# Shaping a nanobody to an SRPBCC domain protein

An arginine stands on one strand of the target, a charged side chain amid leucines, valines and phenylalanines. The target is an SRPBCC domain-containing protein from a Myxococcales bacterium, and the binder is a nanobody. All structures and binding outcomes here are computed, and none has been checked by experiment.

Target sequence: MGETHIRTEINIDAPPSVVWAVLTDFSGFHEWNPMVVAAEGPATEGSTAKLHYRSNIGLHLRFRVRIMRSDPERELRWVGSRLGVSGEHYFLLMAEGSGTHFVHGEVFRGLLAGPMSFLFRDQVPVFDTFNRALKDVAEHRFKTAGVAPTDGTGQARP

Starting nanobody: QVQLVESGGGLVQAGGSLRLSCAASGLIFSRYILGWFRQAPGKEREFVAAIRRSGSTDYADSVKGRFTISRDNSKNTQYLQMNSLKPEDTAVYYCAAIIKLSGYPWNYDVYWGQGTQVTVSS

This is the structural model for those sequences.
Amino acid sequence: MGETHIRTEINIDAPPSVVWAVLTDFSGFHEWNPMVVAAEGPATEGSTAKLHYRSNIGLHLRFRVRIMRSDPERELRWVGSRLGVSGEHYFLLMAEGSGTHFVHGEVFRGLLAGPMSFLFRDQVPVFDTFNRALKDVAEHRFKTAGVAPTDGTGQARP
Amino acid sequence: QVQLVESGGGLVQAGGSLRLSCAASGLIFSRYILGWFRQAPGKEREFVAAIRRSGSTDYADSVKGRFTISRDNSKNTQYLQMNSLKPEDTAVYYCAAIIKLSGYPWNYDVYWGQGTQVTVSS
């Protein structure tokens, strides 16, 4: 029986607050996201977002997803579907020391999920590429935020 | 306008062989992942075999070593050689042309043939 579940992990040297901010800033996706080049709509639970995927065939691809869970700094989860397969895509953030343990996966369901599972095999490198891109951006943002210039006046109230 | 047409099905005794063919019009097979699926009465459609554009293949465990998928892009045709057939292989066999639209797994399109009956008698 084929696998209908993809699960990947990566450690990110930035706190969950920073990782969450990058992950949920849909307007910034075009700068770093190797899967989704743009997204429209809020990353709030119950809303619908339109995701613009990088096309393998040279066509502009837009698909709706419903945000199923949006728990700040902990979990983002959405569902999309096409042609008898639904994908429940999830991101989990767990504080680990001063950083984040990030889990990225997808559960496939529907009448064609089993039969089409061969198509989804070996998708781990795709998810790993996403994970590394997110890691790079989040760590860079965290480093540069930590070096912001201090105010020349320097004063707190006396 | 797109048609996938299977042929080569029929009645065969257990242990026998059949070769299924699927020819396409309205699309160019060389651009697609090609596959065979089957559906027995009262059961869900199941994966049998696939061949990618690279030539790499995938098979269901139940048919490994007995079935061989191949493609001939110059004839816009794919084939399924079925050897050592068992009564459990009895089903309607469907050819498919599948294209991934993005790196995301559920972003795909598929074209189905109409199906050809394979019946394996004991």
């Amino acid at each position: 029986m084929g696998e209908t579940h993809i699960r990947t992990e990566i450690n990110i040297d930035a706190p969950p607050s920073v990782v969450w901010a990058v992950l949920t800033d849909f307007s910034g996706f075009h700068e770093w996201n190797p899967m989704v080049v743009a997204a429209e709509g809020p990353a709030t639970e119950g809303s619908t977002a339109k995701l613009h995927y990088r096309s393998n065939i040279g066509l502009h691809l837009r698909f709706r997803v419903r945000i199923m869970r949006s728990d700040p700094e902990r979990e983002l989860r959405w569902v999309g579907s096409r042609l008898g397969v639904s994908g429940e895509h999830y991101f989990l953030l767990m504080a680990e020391g001063s950083g984040t343990h990030f889990v990225h996966g997808e559960v496939f369901r529907g009448l064609l999920a089993g039969p089409m599972s061969f198509l989804f095999r070996d998708q781990v490198p795709v998810f790993d590429t996403f994970n590394r891109a997110l890691k790079d951006v989040a760590e860079h943002r965290f480093k540069t935020a930590g070096v912001a210039p201090t105010d020349g006046t320097g004063q707190a109230r006396p | 306008q797109v048609q996938l047409v299977e042929s080569g099905g029929g009645l065969v005794q257990a242990g026998g062989s059949l070769r299924l063919s699927c020819a396409a019009s309205g699309l160019i097979f060389s651009r697609y992942i090609l596959g065979w699926f089957r559906q027995a009465p009262g059961k869900e459609r199941e994966f049998v075999a696939a061949i990618r554009r690279s030539g790499s293949t995938d098979y269901a465990d139940s048919v490994k070593g007995r079935f061989t998928i191949s493609r001939d892009n110059s004839k816009n045709t794919q084939y399924l050689q079925m050897n050592s057939l068992k009564p459990e292989d009895t089903a309607v066999y469907y050819c498919a042309a599948i294209i991934k639209l993005s790196g995301y797994p559920w972003n795909y399109d598929v074209y189905w043939g109409q199906g050809t009956q394979v019946t394996v008698s004991s």

Numbering runs sequentially along each chain and follows no antibody scheme. In the starting model, the nanobody's CDR3 loop reaches from target Y53 and N56 across to that arginine, R82, while CDR2 and the framework cover target P115, M116 and F118. Each round makes swaps in the incumbent, the best design so far.

## Round 1: L to I at position 101, S to T at position 102

Next to the incumbent, this variant is predicted to bind worse. In CDR3, L101 touches target I57 and L61, and both original residues hydrogen-bond to target N56 through their backbones. Isoleucine and threonine branch close to the backbone and may strain that arrangement, though the variant has no reliable pose to confirm it.

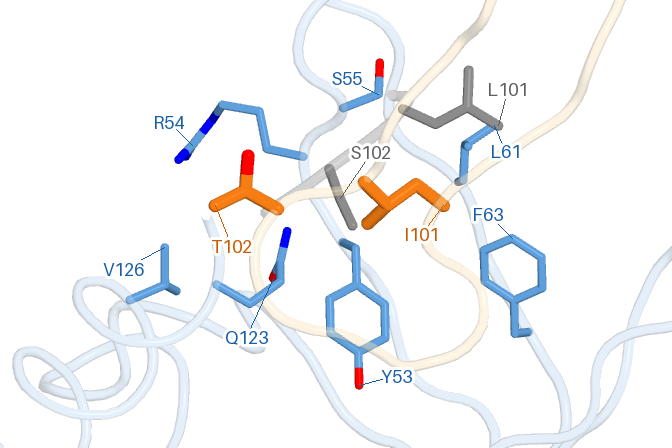
I101 and T102 near target Y53, S55 and L61, with old side chains gray, new ones orange and target residues blue. Dashes in these pictures mark polar contacts in a single prediction; the text counts only contacts that most of the models share.

## Round 2: I to L at position 98, Y to D at position 108

The predicted effect on binding is strongly unfavorable. Both original CDR3 residues rest against target M116 and L119, and Y108 also hydrogen-bonds to target R82 and L83. No trustworthy pose emerges, but aspartate would put a charge on an oily surface, probably a harsher change than reshaping residue 98.

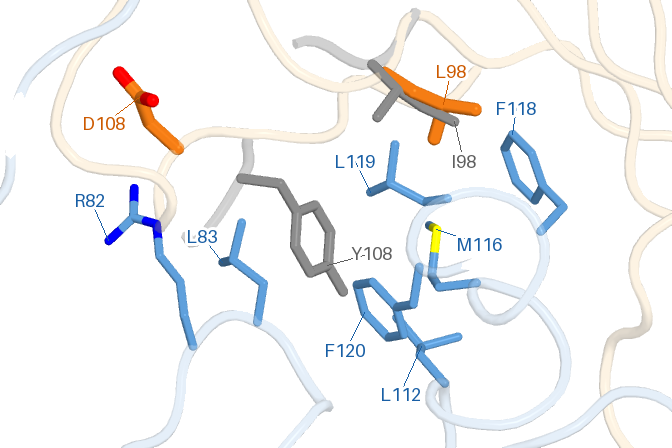
L98 and D108, laid onto the earlier pose, with target R82, M116 and L119.

## Round 3: L to N at position 101, W to Y at position 106

Here the swaps sharply lower predicted binding, and the pose becomes uncertain. The nanobody's W106 lies against target F63 and the strand from G80 to R82, and hydrogen-bonds to target E106. Tyrosine may cover too little of that surface, while asparagine gives up the greasy side chain that meets target I57 and L61.

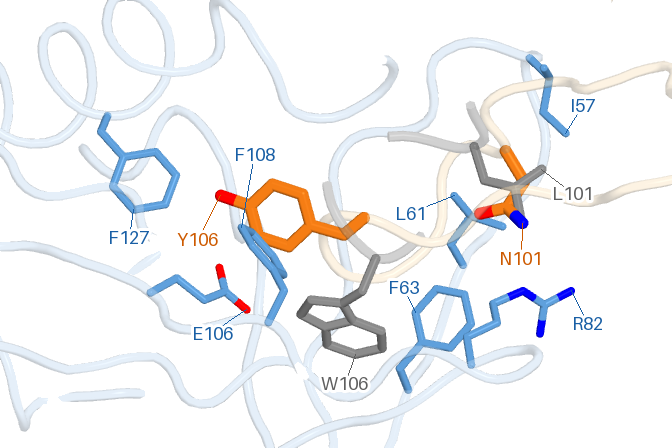
N101 and Y106, laid onto the earlier pose, with target L61, F63 and E106.

## Round 4: S to Y at position 102, D to E at position 109

This variant is expected to bind less avidly than the incumbent. The small S102 nestles against target Y53, and D109, also in CDR3, forms a salt bridge with target R82. Tyrosine may crowd the first site and the longer glutamate may misplace its charge, but the model cannot settle on a pose.

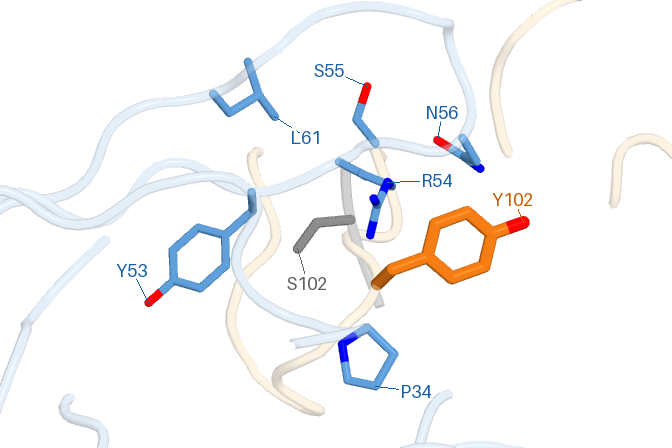
Y102 with target Y53, S55 and N56.

## Round 5: Y to F at position 108, D to E at position 109

Compared with the incumbent, the variant is modelled to bind worse, with no dependable pose. Phenylalanine lacks the hydroxyl through which Y108 bonds to the backbone of target L83, and glutamate again lengthens the partner of target R82. Even conservative swaps can cost something, and either could be responsible.

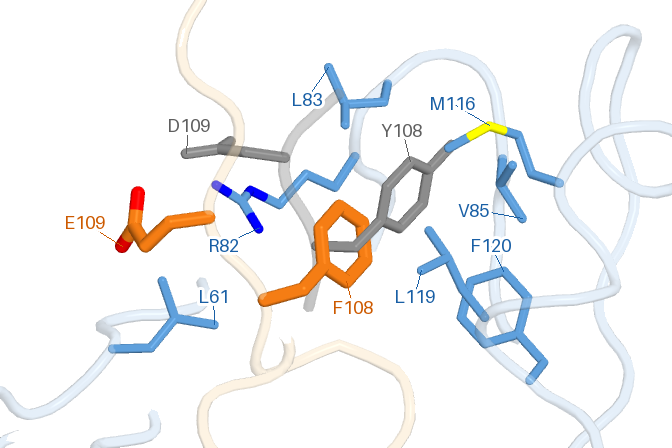
F108 and E109 with target R82, L83 and L119.

## Round 6: G to A at position 103, Y to Q at position 108

The computed effect is very unfavorable for binding. G103 in CDR3 only grazes the target, whereas Y108 meets target L83, V85, M116 and L119. The variant's placement is unresolved. Polar glutamine plausibly fills in poorly for the ring, although alanine could also restrict the loop.

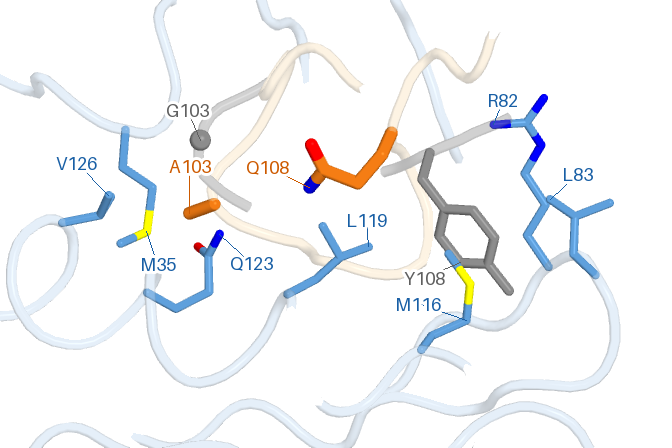
A103 and Q108 with target L83, M116, L119 and V126.

## Round 7: G to H at position 103, Y to F at position 108

These swaps greatly raise predicted binding, and the variant becomes the incumbent. Where glycine offered almost nothing, H103 contacts and hydrogen-bonds to target D122. F108 keeps the backbone bond to target R82 and settles against target L83, L119 and F120, a hydrophobic setting that suits a plain ring.

The whole pose shifts: the nanobody's I33 picks up target M116 and F118, and its F37 moves from target P115 and M116 to L111. F108 also appears in the weaker round 5 variant, so its value may depend on its companions, and the credit belongs to the pair.

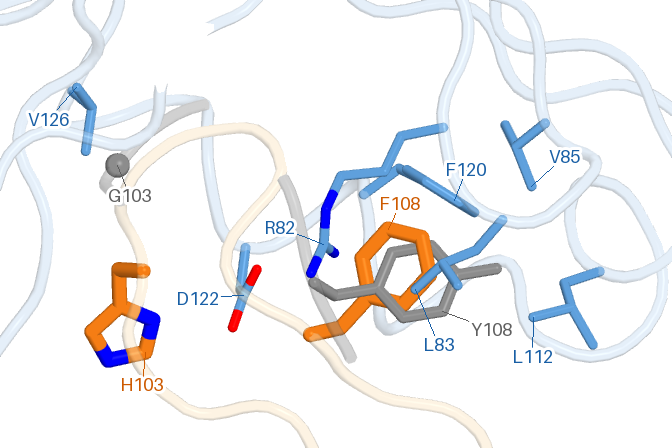
H103 and F108 with target L83, F120 and D122.

## Round 8: I to V at position 33, R to Y at position 52

This variant is predicted to bind more avidly than the incumbent and replaces it. In the shifted pose, R52 of CDR2 only skims target P115 and F118. Y52 lies against F118, probably a better partner for a ring than for a charge. In CDR1, the smaller V33 keeps F118 but releases target M116, which framework F37 and F47 now reach. H103 no longer rests against target D122, so that contact seems dispensable.

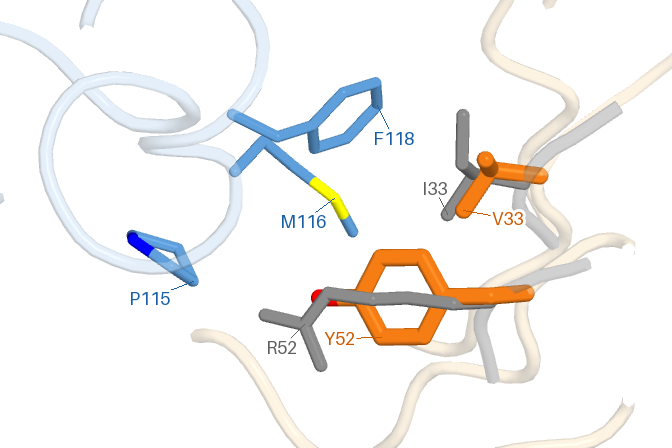
V33 and Y52 with target P115, M116 and F118.

## Round 9: F to L at position 108, D to E at position 109

Beside the new incumbent, the variant is predicted to bind far worse and has no credible pose. Leucine is hydrophobic but may not fill the space that the ring occupies between target L83, L119 and F120. Glutamate again alters the salt bridge partner of target R82, so the loss cannot be assigned to leucine alone.

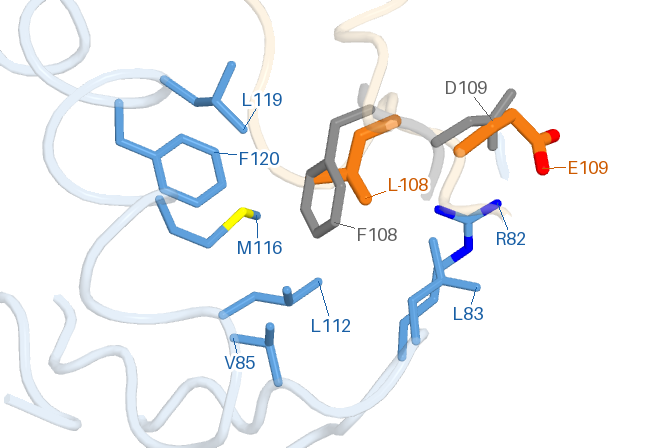
L108 and E109 with target R82, L83, L119 and F120.

## Round 10: I to R at position 98, L to P at position 101

The modelled effect on binding is severely unfavorable, and no firm pose is found. Arginine brings a charge to where I98 meets target M116 and L119. L101 by now only brushes target N56, but proline constrains the backbone and could distort CDR3.

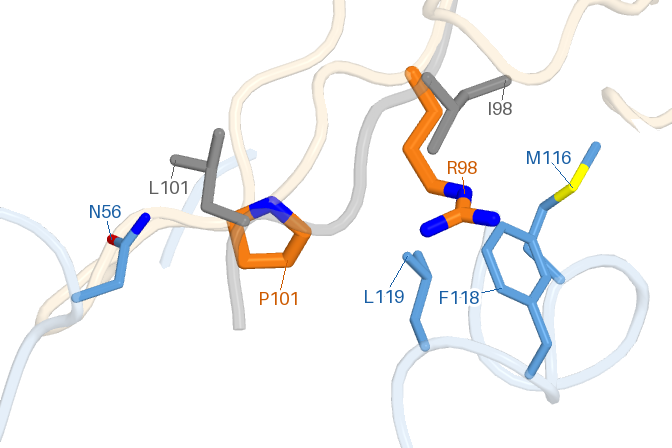
R98 and P101, laid onto the earlier pose, with target N56, M116 and L119.

## Round 11: N to Y at position 107, D to F at position 109

Here predicted binding drops steeply. N107 of CDR3 hydrogen-bonds to target S55 and the backbone of R54, while D109 pairs with target R82. The new contacts are unknown, but bulky rings seem poor substitutes for these compact polar groups, and phenylalanine cannot form a salt bridge.

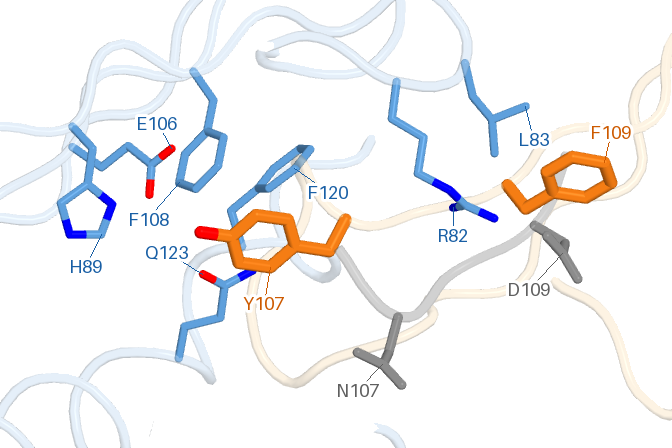
Y107 and F109, laid onto the earlier pose, with target R82, H89 and E106.

## Round 12: Y to L at position 104, V to F at position 110

This variant is expected to bind much less avidly than the incumbent. In CDR3, Y104 spans target R54 and V126, whereas leucine reaches only R54. F110 abandons valine's contact with target L112 and scarcely meets L83. The nanobody's N107 also loses its bond to target S55, suggesting that the disturbance spreads along the loop.

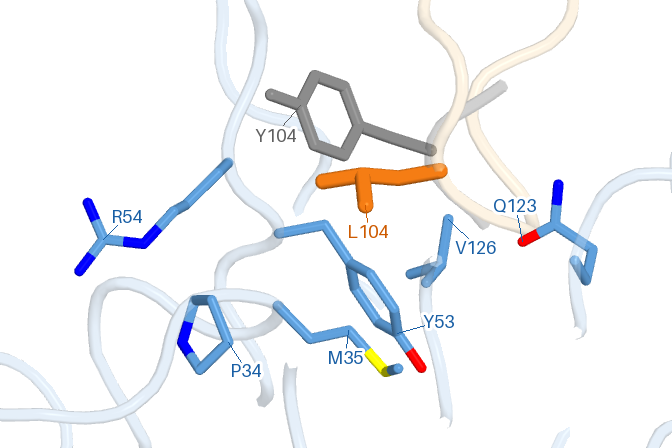
L104 with target R54, Q123 and V126.

## Round 13: A to H at position 50, N to Q at position 107

The variant and the incumbent are predicted to bind about equally well, so the incumbent stays. Q107 preserves asparagine's bonds to target R54 and S55, suggesting that either amide serves. In CDR2, H50 bonds to the backbone of target P115 and presses against M116, which alanine hardly reaches. Framework F47 loses M116, perhaps offsetting that gain.

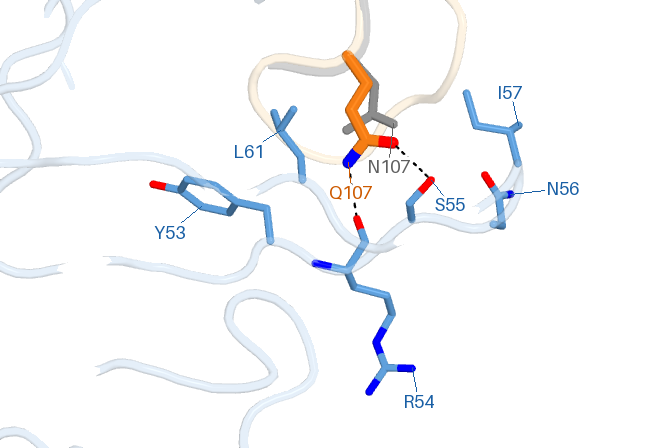
Q107 with target R54, S55 and N56.

## Round 14: Y to M at position 104, P to L at position 105

The computed effect is unfavorable for binding. Methionine, like leucine before it, keeps target R54 but misses V126. L105 gives up proline's contact with target M35 and gains target F108 and F127. The nanobody's K100 loses its salt bridge to target D122, so the added hydrophobic contacts may come at the expense of the loop's shape.

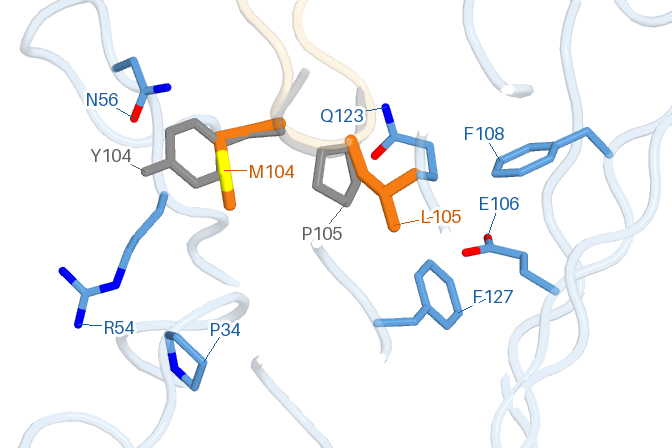
M104 and L105 with target R54, F108, Q123 and F127.

## Round 15: W to Y at position 106, F to E at position 108

Together these swaps lower predicted binding drastically and leave the pose in doubt. The nanobody's W106 now covers target Y53, F63, R82, V85 to G87 and F108, probably more than tyrosine can. Glutamate would place a charge among target L83, L119 and F120.

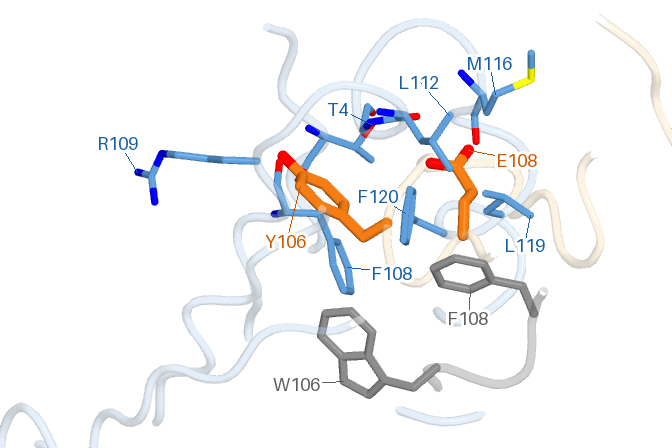
Y106 and E108, laid onto the earlier pose, with target F108, M116, L119 and F120.

## Round 16: Y to G at position 52, S to D at position 102

This variant is predicted to bind less avidly than the incumbent. Glycine all but forfeits the ring's contact with target F118, and the nanobody's F37, F47 and I98 lose target M116. D102 stays against target N56 and adds a bond to its backbone, which apparently does not compensate.

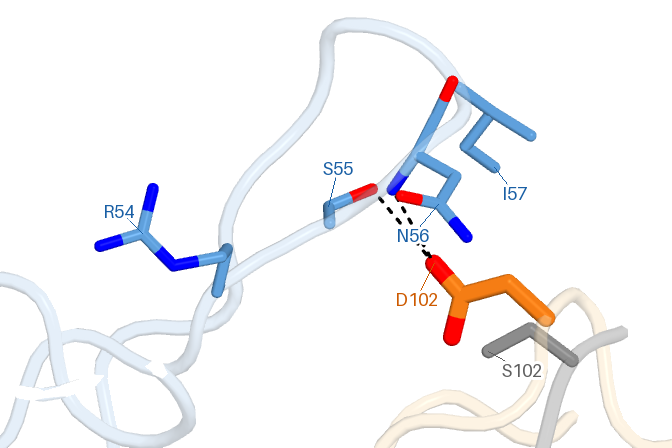
D102 with target S55, N56 and I57.

## Round 17: D to F at position 109, V to E at position 110

Against the incumbent, the variant is modelled to bind far worse. E110 takes over the salt bridge to target R82 in place of valine's contact with target L112, and F109 meets target L59. The pose shifts, and framework F37 and R45 lose target L111. Keeping the salt bridge seems insufficient when it comes from a different position.

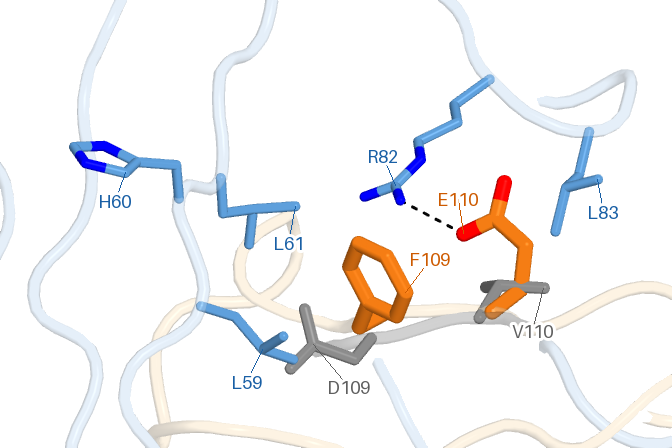
F109 and E110 with target L59, R82 and L83, the old binder laid onto the new pose.

## Round 18: I to F at position 98, V to I at position 110

The predicted effect on binding is unfavorable. F98 keeps target M116 and trades L119 for L112 and F118, while I110 keeps target L112 and adds L83. Both larger residues still meet hydrophobic partners, so the contacts do not explain the decline.

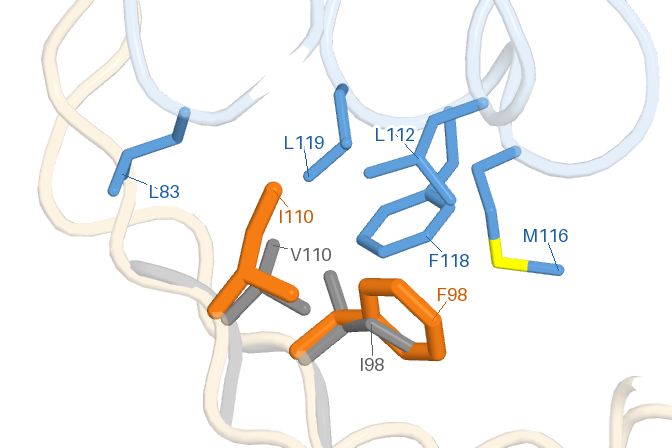
F98 and I110 with target L83, L112, M116 and L119.

## The resulting design

The best design is the round 8 variant, carrying V33, Y52, H103 and F108. Its modelled interface is confident, and it is predicted to bind far better than the starting nanobody.

Final sequence: QVQLVESGGGLVQAGGSLRLSCAASGLIFSRYVLGWFRQAPGKEREFVAAIYRSGSTDYADSVKGRFTISRDNSKNTQYLQMNSLKPEDTAVYYCAAIIKLSHYPWNFDVYWGQGTQVTVSS

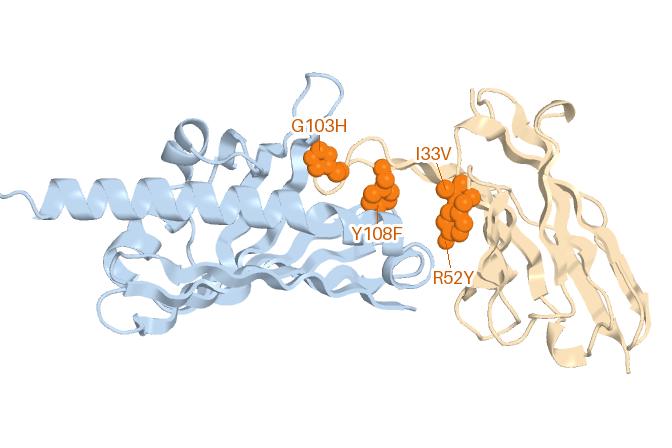
The final complex, with the target pale blue, the nanobody pale orange and side chains that differ from the start as orange spheres.

## What this target wants

The predictions favor a CDR3 that combines aromatic cover with well-placed polar groups, though paired swaps make each single preference an inference. At the center, they favor the nanobody's W106 over the target's strands, its F108 against target L83, L119 and F120, and its D109 paired with target R82. On one side, Y104 spans target R54 and V126, P105 meets target M35 and Y53, an amide at 107 bonds to target S55, and K100 pairs with target D122. H103, favored together with F108, ends up against target V126.

The target's hydrophobic stretch from L111 to L119 is best matched by the nanobody's compact V33, I98 and V110, its framework rings F37 and F47, and Y52 against target F118.

The models disfavor variants that put charge at nanobody positions 98 or 108, remove the ring at 104 or 108, shrink W106, enlarge V110, or lengthen or relocate the acid at 109. Above all, they favor preserving the fit of the whole loop, since an extra contact often comes with losses elsewhere.